Redesigning a minibinder against ribokinase

The surface this binder covers on ribokinase, a sugar kinase here from Eubacteriales, takes in a run of strands, the loops beside them and parts of several helices. It mixes aromatic side chains, acidic side chains and exposed backbone. The binder has 91 residues and lies across it with three helices and a C-terminal tail.

Target sequence: MRVIGIGDNVVDRYTNKRIMFPGGNAVNFAAYAAQCGADSAYLGIIADDKEGRLVRDSLIETGVDVSKSPLKTGLATERCDVILKDGDRVFTGCSYGEGEYRTLTLSEENLRYLERFDVIHCGCYASMEDEIKKLQDLRAVRTYDFSSEEEYRTEDYLEKVCPYIDIALFSAEEMTEQQTEKLRKQVIRLGTKLVLITNGTKGQKLWDGSREYSGKVKLVEPVDTMGAGDSFFTAFVISMVKSGYDREKAVTVEMTDRAFSEAADFSARTCLVEGAFGFGTSY

Starting binder: GLEEVLEIVEIIIDFVEEEIERIIRLAEKVIDALENGGSPEDIKLWAHFIKLDIRDIRFVLRSMYYLIRDYLDEVNGNDDPIYRAYRMSER

The two are predicted to dock like this:
């Protein structure tokens, strides 16, 4: 199975320890997919600085193909500042690099490369919502992480993305059942096939437009919760595709129960690793 | 403890203040370009940076909200670190 994360890369700087780790939604997806046994790649703009080399080198060490993501000079890697409190990360700041031209634009060469993959993942932090329509003719299962912020749930934003993806992820612990029901109906109506909503201790729910499937929660005492949502989603998607999922197929209870179980197990293990997927470096 | 939470809150507030100052400087560049015939491409770029600064402010303010809520849960005996992390783990 060939999978690719496209979009953002960052370093997560743990400011009270002065250790930084590679990160970013697309990077985390690619790294976790490799750990789940997939043939994994990453496509994004990697800066030629100390932080960008850490991202690239950690992906290579993990077994991720970065051959289409050469280092680019004149840029600075985005930095997220983090304090770890009782194993839980608290984001205290962010610094992005150069603006619009740092955002990945999918060329014809990129689209030809993407034809080789079974799964393509992107997220809202990549600022690629205007590029997602270019994925419409690809055979891959297309996944998108909308995260938790209201700005990625507006009608205008959803219209740019939802028609061109198969599986949407929302982190929605603060939402009422009525709000989540309204959101998932809107997302399905716009053309997305599956909506996964995570709700912290309330677990996870998958909606296929007709039926709801529920996931079990696996509790651990964490070392570091960075990347827990990314690792859960990655393992879930890989399990679904291994079971034969594509946009033309109905999901089954057996398929979703396996995917939820494998995702919970994998996510619990990643919570025992420092940073999203390790590779801590003093800065 | 409460002192640790307040230290983290202060760090977040300092970041927000710095981002607001940056937004003001970017807005001044946009105004100057509009008044003095500057590049439409530069105006679009600076507007994009303003949107990103606002996004980052929102992101850390939400982080602060969960920090305070988690502290209140701890004080009230409702402490479960793994599930607080899942709530905040967009990454």
């Amino acid at each position: 199975m060939r999978v690719i994360g496209i979009g953002d890369n960052v370093v997560d700087r743990y400011t009270n320890k002065r250790i930084m780790f590679p990160g970013g939604n697309a990077v985390n997806f690619a790294a976790y997919a490799a750990q789940c046994g997939a043939d994994s790649a990453y496509l994004g703009i990697i800066a030629d600085d100390k932080e960008g080399r850490l991202v690239r080198d950690s992906l290579i060490e993990t077994g991720v193909d970065v051959s289409k993501s050469p280092l680019k000079t004149g840029l600075a890697t985005e930095r997220c500042d983090v304090i770890l409190k009782d194993g839980d990360r608290v984001f205290t700041g962010c610094s992005y690099g150069e603006g619009e031209y740092r955002t990945l634009t999918l060329s014809e060469e990129n689209l030809r490369y993407l034809e080789r993959f079974d799964v393509i993942h992107c997220g809202c932090y990549a600022s690629m919502e205007d590029e997602i329509k270019k994925l419409q003719d690809l055979r891959a299962v297309r996944t998108y992480d909308f995260s938790s912020e209201e700005e990625y749930r507006t009608e205008d934003y959803l219209e740019k993305v939802c028609p061109y993806i198969d599986i949407a992820l929302f982190s929605a612990e603060e939402m009422t059942e009525q709000q989540t029901e309204k959101l998932r109906k809107q997302v399905i109506r716009l053309g997305t096939k599956l909506v996964l909503i995570t709700n912290g201790t309330k677990g996870q729910k998958l909606w296929d437009g007709s039926r709801e499937y529920s996931g079990k929660v696996k509790l651990v005492e964490p070392v570091d919760t960075m990347g827990a949502g990314d690792s859960f989603f990655t393992a879930f998607v890989i399990s679904m595709v291994k079971s034969g999922y594509d946009r033309e197929k109905a999901v089954t209870v057996e398929m979703t129960d396996r995917a939820f179980s494998e995702a919970a197990d994998f996510s619990a293990r990643t919570c025992l690793v420092e940073g999203a997927f390790g590779f801590g470096t003093s800065y | 403890g409460l002192e640790e939470v307040l230290e983290i809150v202060e760090i977040i507030i300092d970041f927000v203040e710095e981002e607001i100052e940056r937004i003001i400087r970017l807005a001044e560049k946009v105004i100057d370009a509009l008044e003095n015939g500057g590049s439409p491409e530069d105006i679009k770029l600076w507007a994009h940076f303003i949107k990103l600064d606002i996004r980052d402010i929102r992101f850390v303010l939400r982080s602060m909200y969960y920090l305070i809520r988690d502290y209140l849960d701890e004080v009230n005996g409702n402490d479960d670190p793994i599930y607080r992390a899942y709530r905040m783990s967009e990454r």

Every structure and binding effect described here is a computational prediction, not a measurement. At each step, a script mutates the running best binder, and the variant is compared with it.

Step 1. Computationally, the binder carrying R58L, F59D, E74S and P81R binds far less favorably than the running best. No reliable pose emerges, so only the old contacts can guide us. On binder helix 2, Arg58 forms a salt bridge with target Glu151, and Phe59 rests on target Phe91 and Cys94. Leucine cannot make that bridge, and aspartate would put a charge against a nonpolar patch. Binder positions 74 and 81 have less to lose.

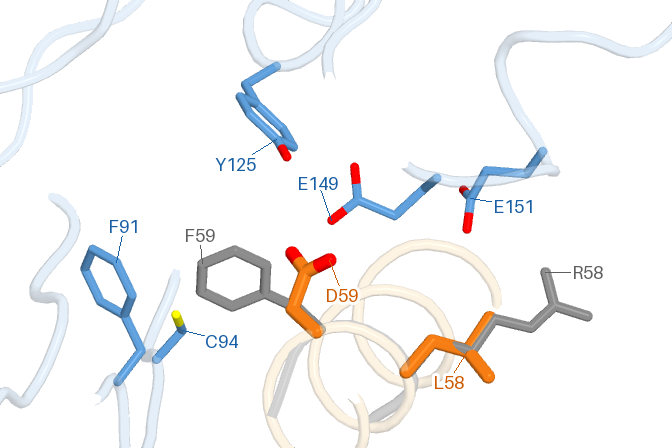
F59D and R58L laid onto the earlier pose near target Phe91, Cys94 and Glu151, with old side chains gray, new ones orange and target residues blue. Throughout, dashed lines are the polar contacts of just the one model drawn; a bond that most other predictions lack is treated as absent in the text.

Step 2. Under F49I, V60F, R62P and E74M, predicted affinity goes down sharply, again without a trustworthy pose. Binder Phe49 lies against target Tyr96, and binder Val60 against target Thr92 and Gly93, where a ring may not fit. Proline at binder position 62 could also disrupt helix 2.

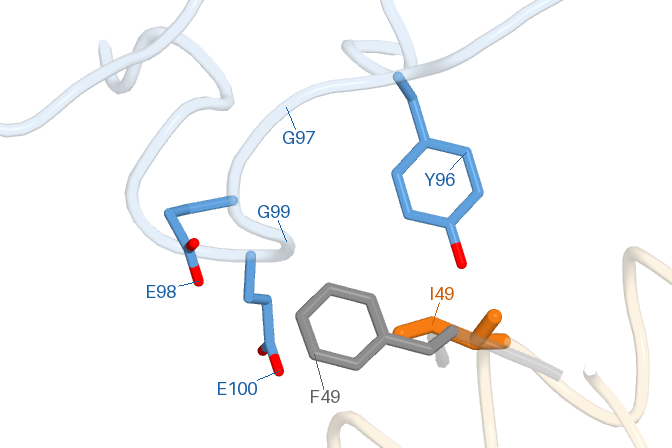
F49I laid onto the earlier pose, beside target Tyr96 through Glu100.

Step 3. With I82Y and R91I, predicted binding improves. On binder helix 3, Tyr82 keeps isoleucine's contacts with target Leu219 and Val220 and extends to Glu221 and Pro222. At the binder's tip, Ile91 gives up arginine's salt bridge to target Asp12, but stays against target Tyr125, reaches Cys80 and makes a backbone hydrogen bond with Asn25. Broader packing plausibly helps, though neither mutation can be credited alone. Both are carried forward.

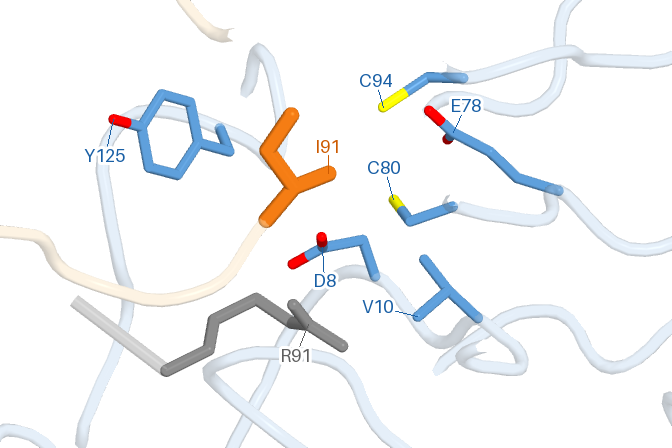
R91I, with the old binder laid onto the new pose, near target Val10, Glu78, Cys80 and Tyr125.

Step 4. The binder carrying I12T and S89K is computed to bind less favorably than the running best. On helix 1, Thr12 only grazes target Thr92, which isoleucine covered. In the tail, Lys89 replaces serine's hydrogen bond to target Asp145 with salt bridges to Asp145 and Asp230. That looks attractive, but binder helix 2 loses contacts with target Tyr125 and Glu151. New charge pairs may not repay lost packing.

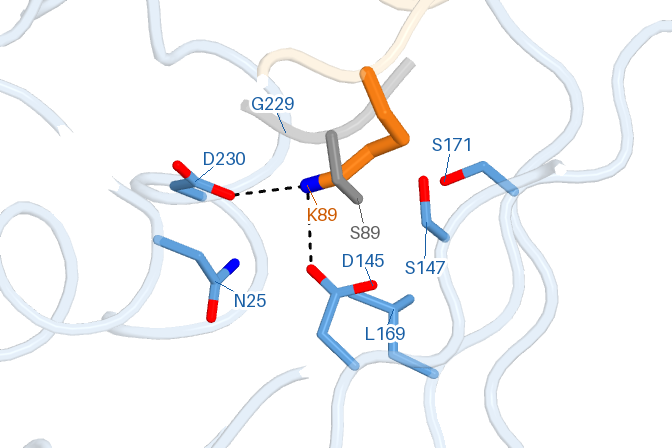
S89K among target Asp145, Ser147 and Asp230.

Step 5. Under D53E and R58Q, modelled affinity falls steeply. Binder Asp53 hydrogen-bonds to target Tyr96, whereas the longer glutamate finds no lasting partner. Neutral Gln58 loses the salt bridge to target Glu151. The binder shifts, and its Asp56 takes up the bond to target Tyr96. Even a mutation that preserves charge can spoil a contact's geometry.

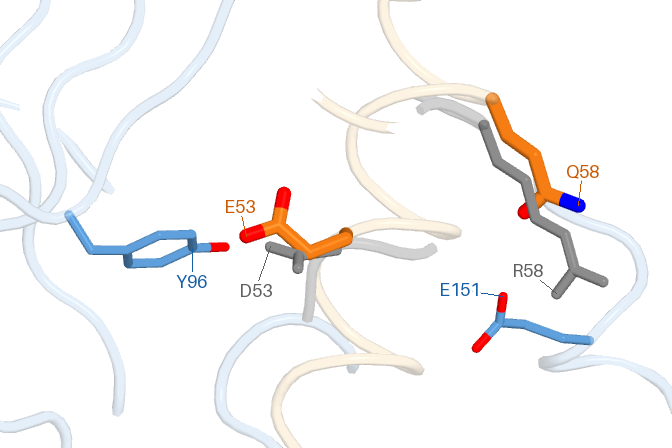
R58Q and D53E with target Glu151 and Tyr96.

Step 6. For F15W, Y66N, A85P and Y86R, predicted binding deteriorates greatly. In the running best, binder Tyr86 nestles among target Val217, Ala228 and Phe232 and hydrogen-bonds to Ser267. Arginine makes none of these contacts, probably suiting that largely nonpolar pocket poorly. Binder Pro85 loses alanine's backbone bond to target Arg89, Asn66 pulls back from target Glu174, and the pose moves. Binder Trp15 keeps phenylalanine's partners, target Gly93 and Cys94.

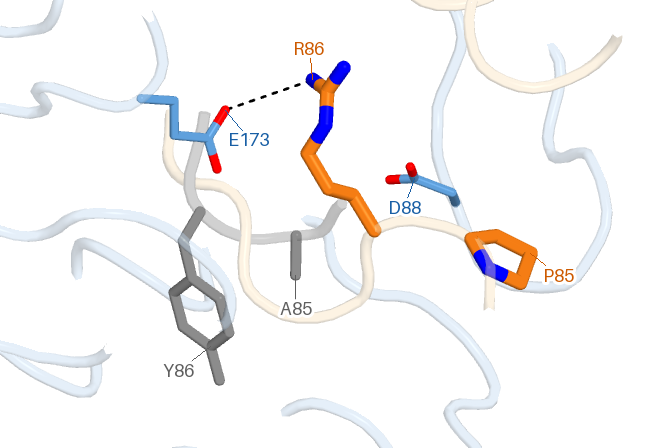
Y86R and A85P, with the old binder laid onto the new pose, near target Asp88 and Glu173.

Step 7. In the calculation, the binder carrying R22K, V60G, E90Q and I91L binds much less favorably than the running best. Binder Lys22 loses arginine's hold on target Tyr96 and Glu98, and Gly60 has no side chain to lay on the target strand. In the tail, Gln90 trades glutamate's bonds to target Arg89 and Gly227 for one to Ser171, while Leu91 leaves target Cys80 and Tyr125. The whole binder shifts, perhaps because several anchors go at once.

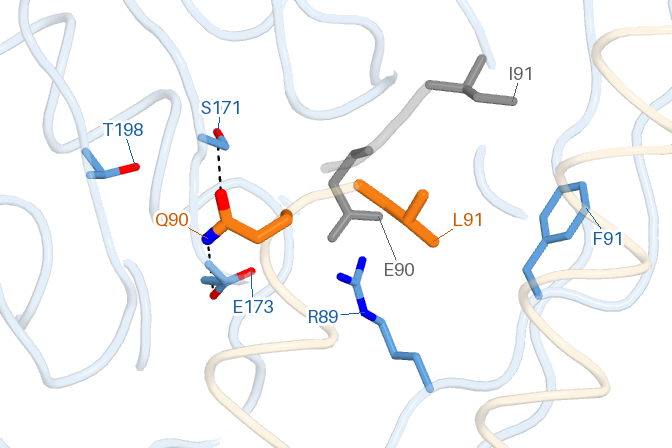
E90Q and I91L, with the old binder laid onto the new pose, near target Arg89, Phe91 and Ser171.

Step 8. Under I8D, F15M, F49N and S63K, expected affinity drops heavily, and no pose can be trusted. Binder Ile8, Phe15 and Phe49 normally cover target Ile83, Cys94 and Tyr96 respectively, and aspartate and asparagine are poor substitutes for nonpolar packing. Binder Ser63 hydrogen-bonds to the backbone of target Phe91, a close approach that may leave no room for lysine.

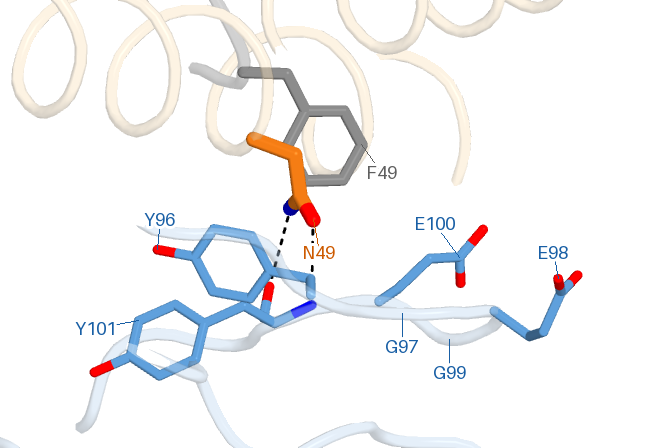
F49N beside the target loop from Tyr96 to Tyr101.

Step 9. With S63F and Y86S, predicted binding deteriorates severely, and the pose is again uncertain. Phenylalanine at binder position 63 lacks serine's hydroxyl and adds bulk against target Phe91. Serine at binder position 86 is too small to fill the pocket by target Phe232. Either could suffice, and both fit the earlier losses involving these positions.

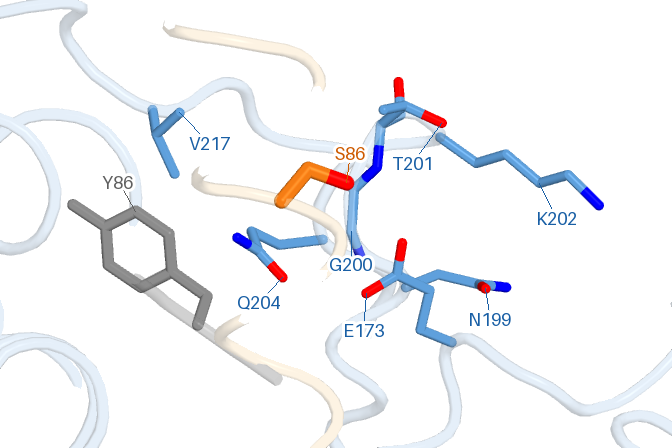
Y86S laid onto the earlier pose, near target Glu173, Gly200, Thr201 and Val217.

Step 10. Computationally, the binder carrying F59Y and Y65Q binds less favorably than the running best. Binder Phe59 touches target Phe91, Cys94 and Tyr125, but tyrosine retains only Phe91 as the pose shifts. Its extra hydroxyl may be hard to accommodate. Meanwhile, binder Gln65 loses tyrosine's hydrogen bond and packing with target Glu174.

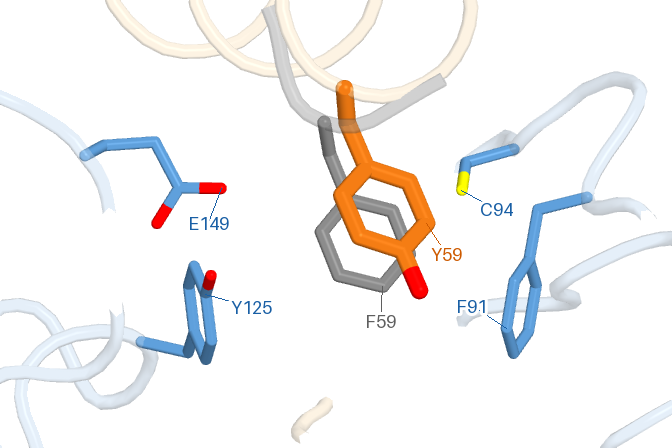
F59Y among target Phe91, Cys94 and Tyr125.

Step 11. Under R58H, A85Y, S89Y and E90M, predicted affinity goes down. Binder His58 reaches target Glu151 with a hydrogen bond in place of the salt bridge, and binder Tyr85 swaps its backbone bond to target Arg89 for packing on Leu219. In the shifted pose, binder Tyr89 loses serine's bond to target Asp145, and Met90 loses glutamate's bridge to target Arg89. This stretch of the tail seems to need its polar partners.

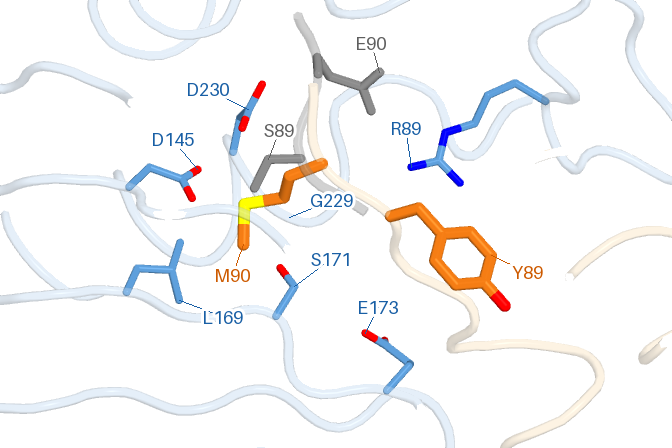
E90M and S89Y near target Arg89, Asp145, Ser171 and Asp230.

Step 12. For L45V and Y65G, modelled binding deteriorates. Binder Leu45 only brushes the target loop from Gly99 to Tyr101, and valine falls short of it. Binder Gly65 abandons target Glu174 and may loosen helix 2, since glycine favors helices poorly. That helix also loses contacts with target Tyr96, Tyr125 and Glu151, though it gains a salt bridge to Glu149.

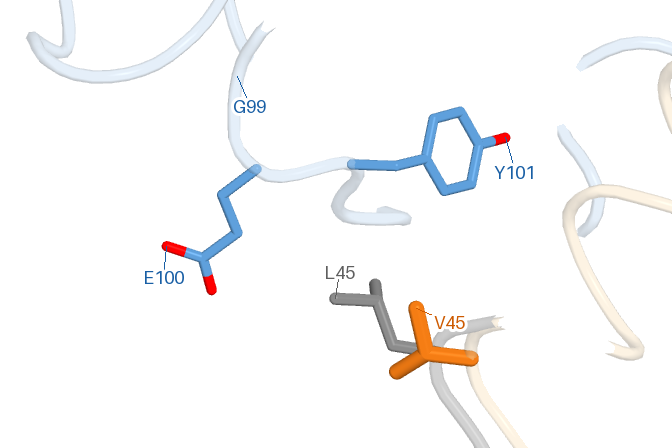
L45V beside target Gly99, Glu100 and Tyr101.

Step 13. The binder carrying L52F, R55Y, D80E and Y82H is predicted to bind far less favorably than the running best. Binder Phe52 adds target Tyr101 to leucine's contact with Tyr96, but the pose moves and the other positions give up more. Binder Tyr55 rests on target Glu151, forfeiting arginine's salt bridge to Glu78 and its bond to the Tyr125 backbone. Binder Glu80 leaves target Thr201, and His82 leaves the target's Leu219 loop.

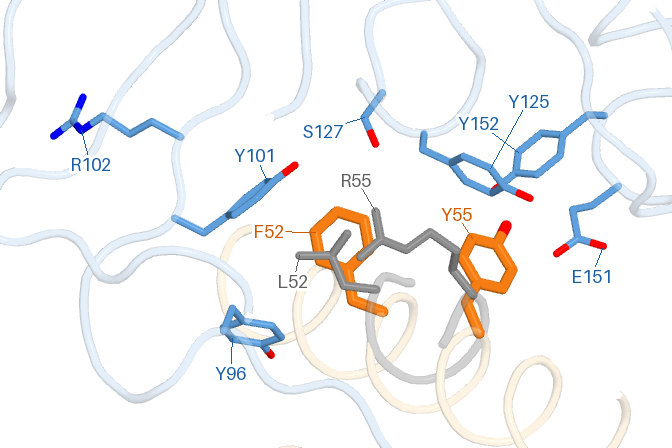
R55Y and L52F near target Tyr96, Tyr101, Tyr125 and Glu151.

Step 14. Under R58P, Y65L, Y82F and A85R, computed affinity plunges, with no dependable pose. Proline at binder position 58 removes the bridge to target Glu151 and may kink helix 2, while Leu65 cannot hydrogen-bond to target Glu174. The effects of the two helix 3 mutations cannot be read without a pose.

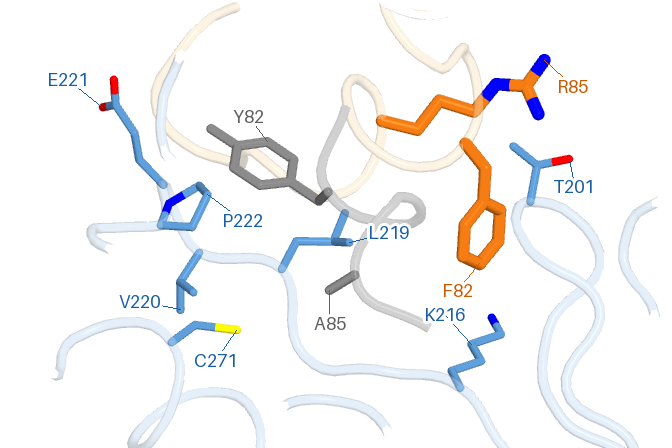
A85R and Y82F laid onto the earlier pose, near target Leu219, Pro222 and Cys271.

Step 15. With H48Y, F49L, A85Q and I91R, predicted binding improves. Histidine at binder position 48 touches only target Tyr101, whereas tyrosine also packs on Thr103 and hydrogen-bonds to its side chain and to the backbone of Arg102 and Thr103. Binder Leu49 loses a backbone bond to target Tyr96 but still covers that ring and reaches Gly99. Binder Gln85 trades alanine's contacts with target Arg89 and Thr225 for Cys271. The restored binder Arg91 stays on target Cys80 and Tyr125 and now pairs with Glu78. The added loop contacts are an appealing explanation, but no variant isolates them. All four mutations are kept.

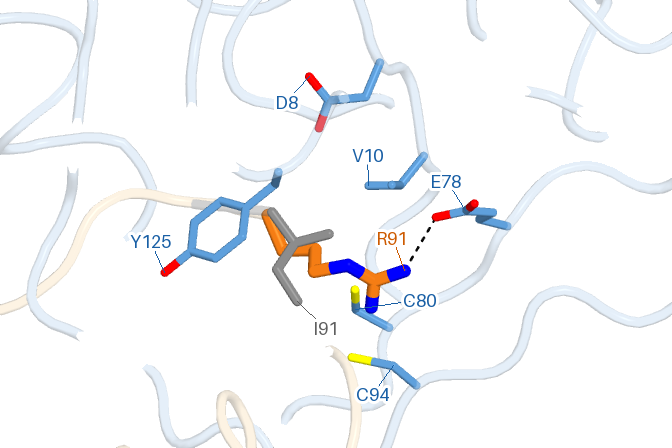
I91R near target Glu78, Cys80 and Tyr125.

The step 15 design is the best overall. It has a confidently modelled interface and is predicted to bind better than the start, from which it differs by H48Y, F49L, I82Y and A85Q.

Final binder: GLEEVLEIVEIIIDFVEEEIERIIRLAEKVIDALENGGSPEDIKLWAYLIKLDIRDIRFVLRSMYYLIRDYLDEVNGNDDPYYRQYRMSER

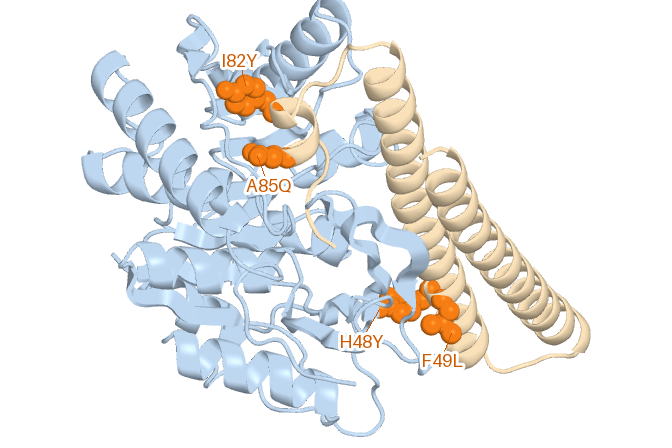
The final complex, with the target pale blue, the binder pale orange and side chains that differ from the start shown as orange spheres.

What does this target want? Because the mutations always come in groups, any rule for one position is an inference. The predictions favor nonpolar binder side chains along the target strands: isoleucines at 8, 11 and 12, phenylalanines at 15 and 59, and valine at 60, with a small serine at 63 to bond to the backbone. Around target Tyr96 and the following loop, they favor binder Arg22, Tyr48, Leu49, Leu52 and Asp53. Target Glu78 and Glu151 suit binder Arg55 and Arg58, and target Glu174 suits binder Tyr65.

Toward the binder's C-terminus, the predictions favor Tyr82 against the target's Leu219 loop, Tyr86 in the pocket by target Phe232, and Ser89 and Glu90 opposite target Asp145 and Arg89. Binder position 91 accommodates isoleucine or arginine against target Cys80 and Tyr125. The things to avoid are proline or glycine within helix 2, bulky residues at binder positions 60 and 63, charges on the nonpolar patches, and new contacts bought at the cost of established anchors.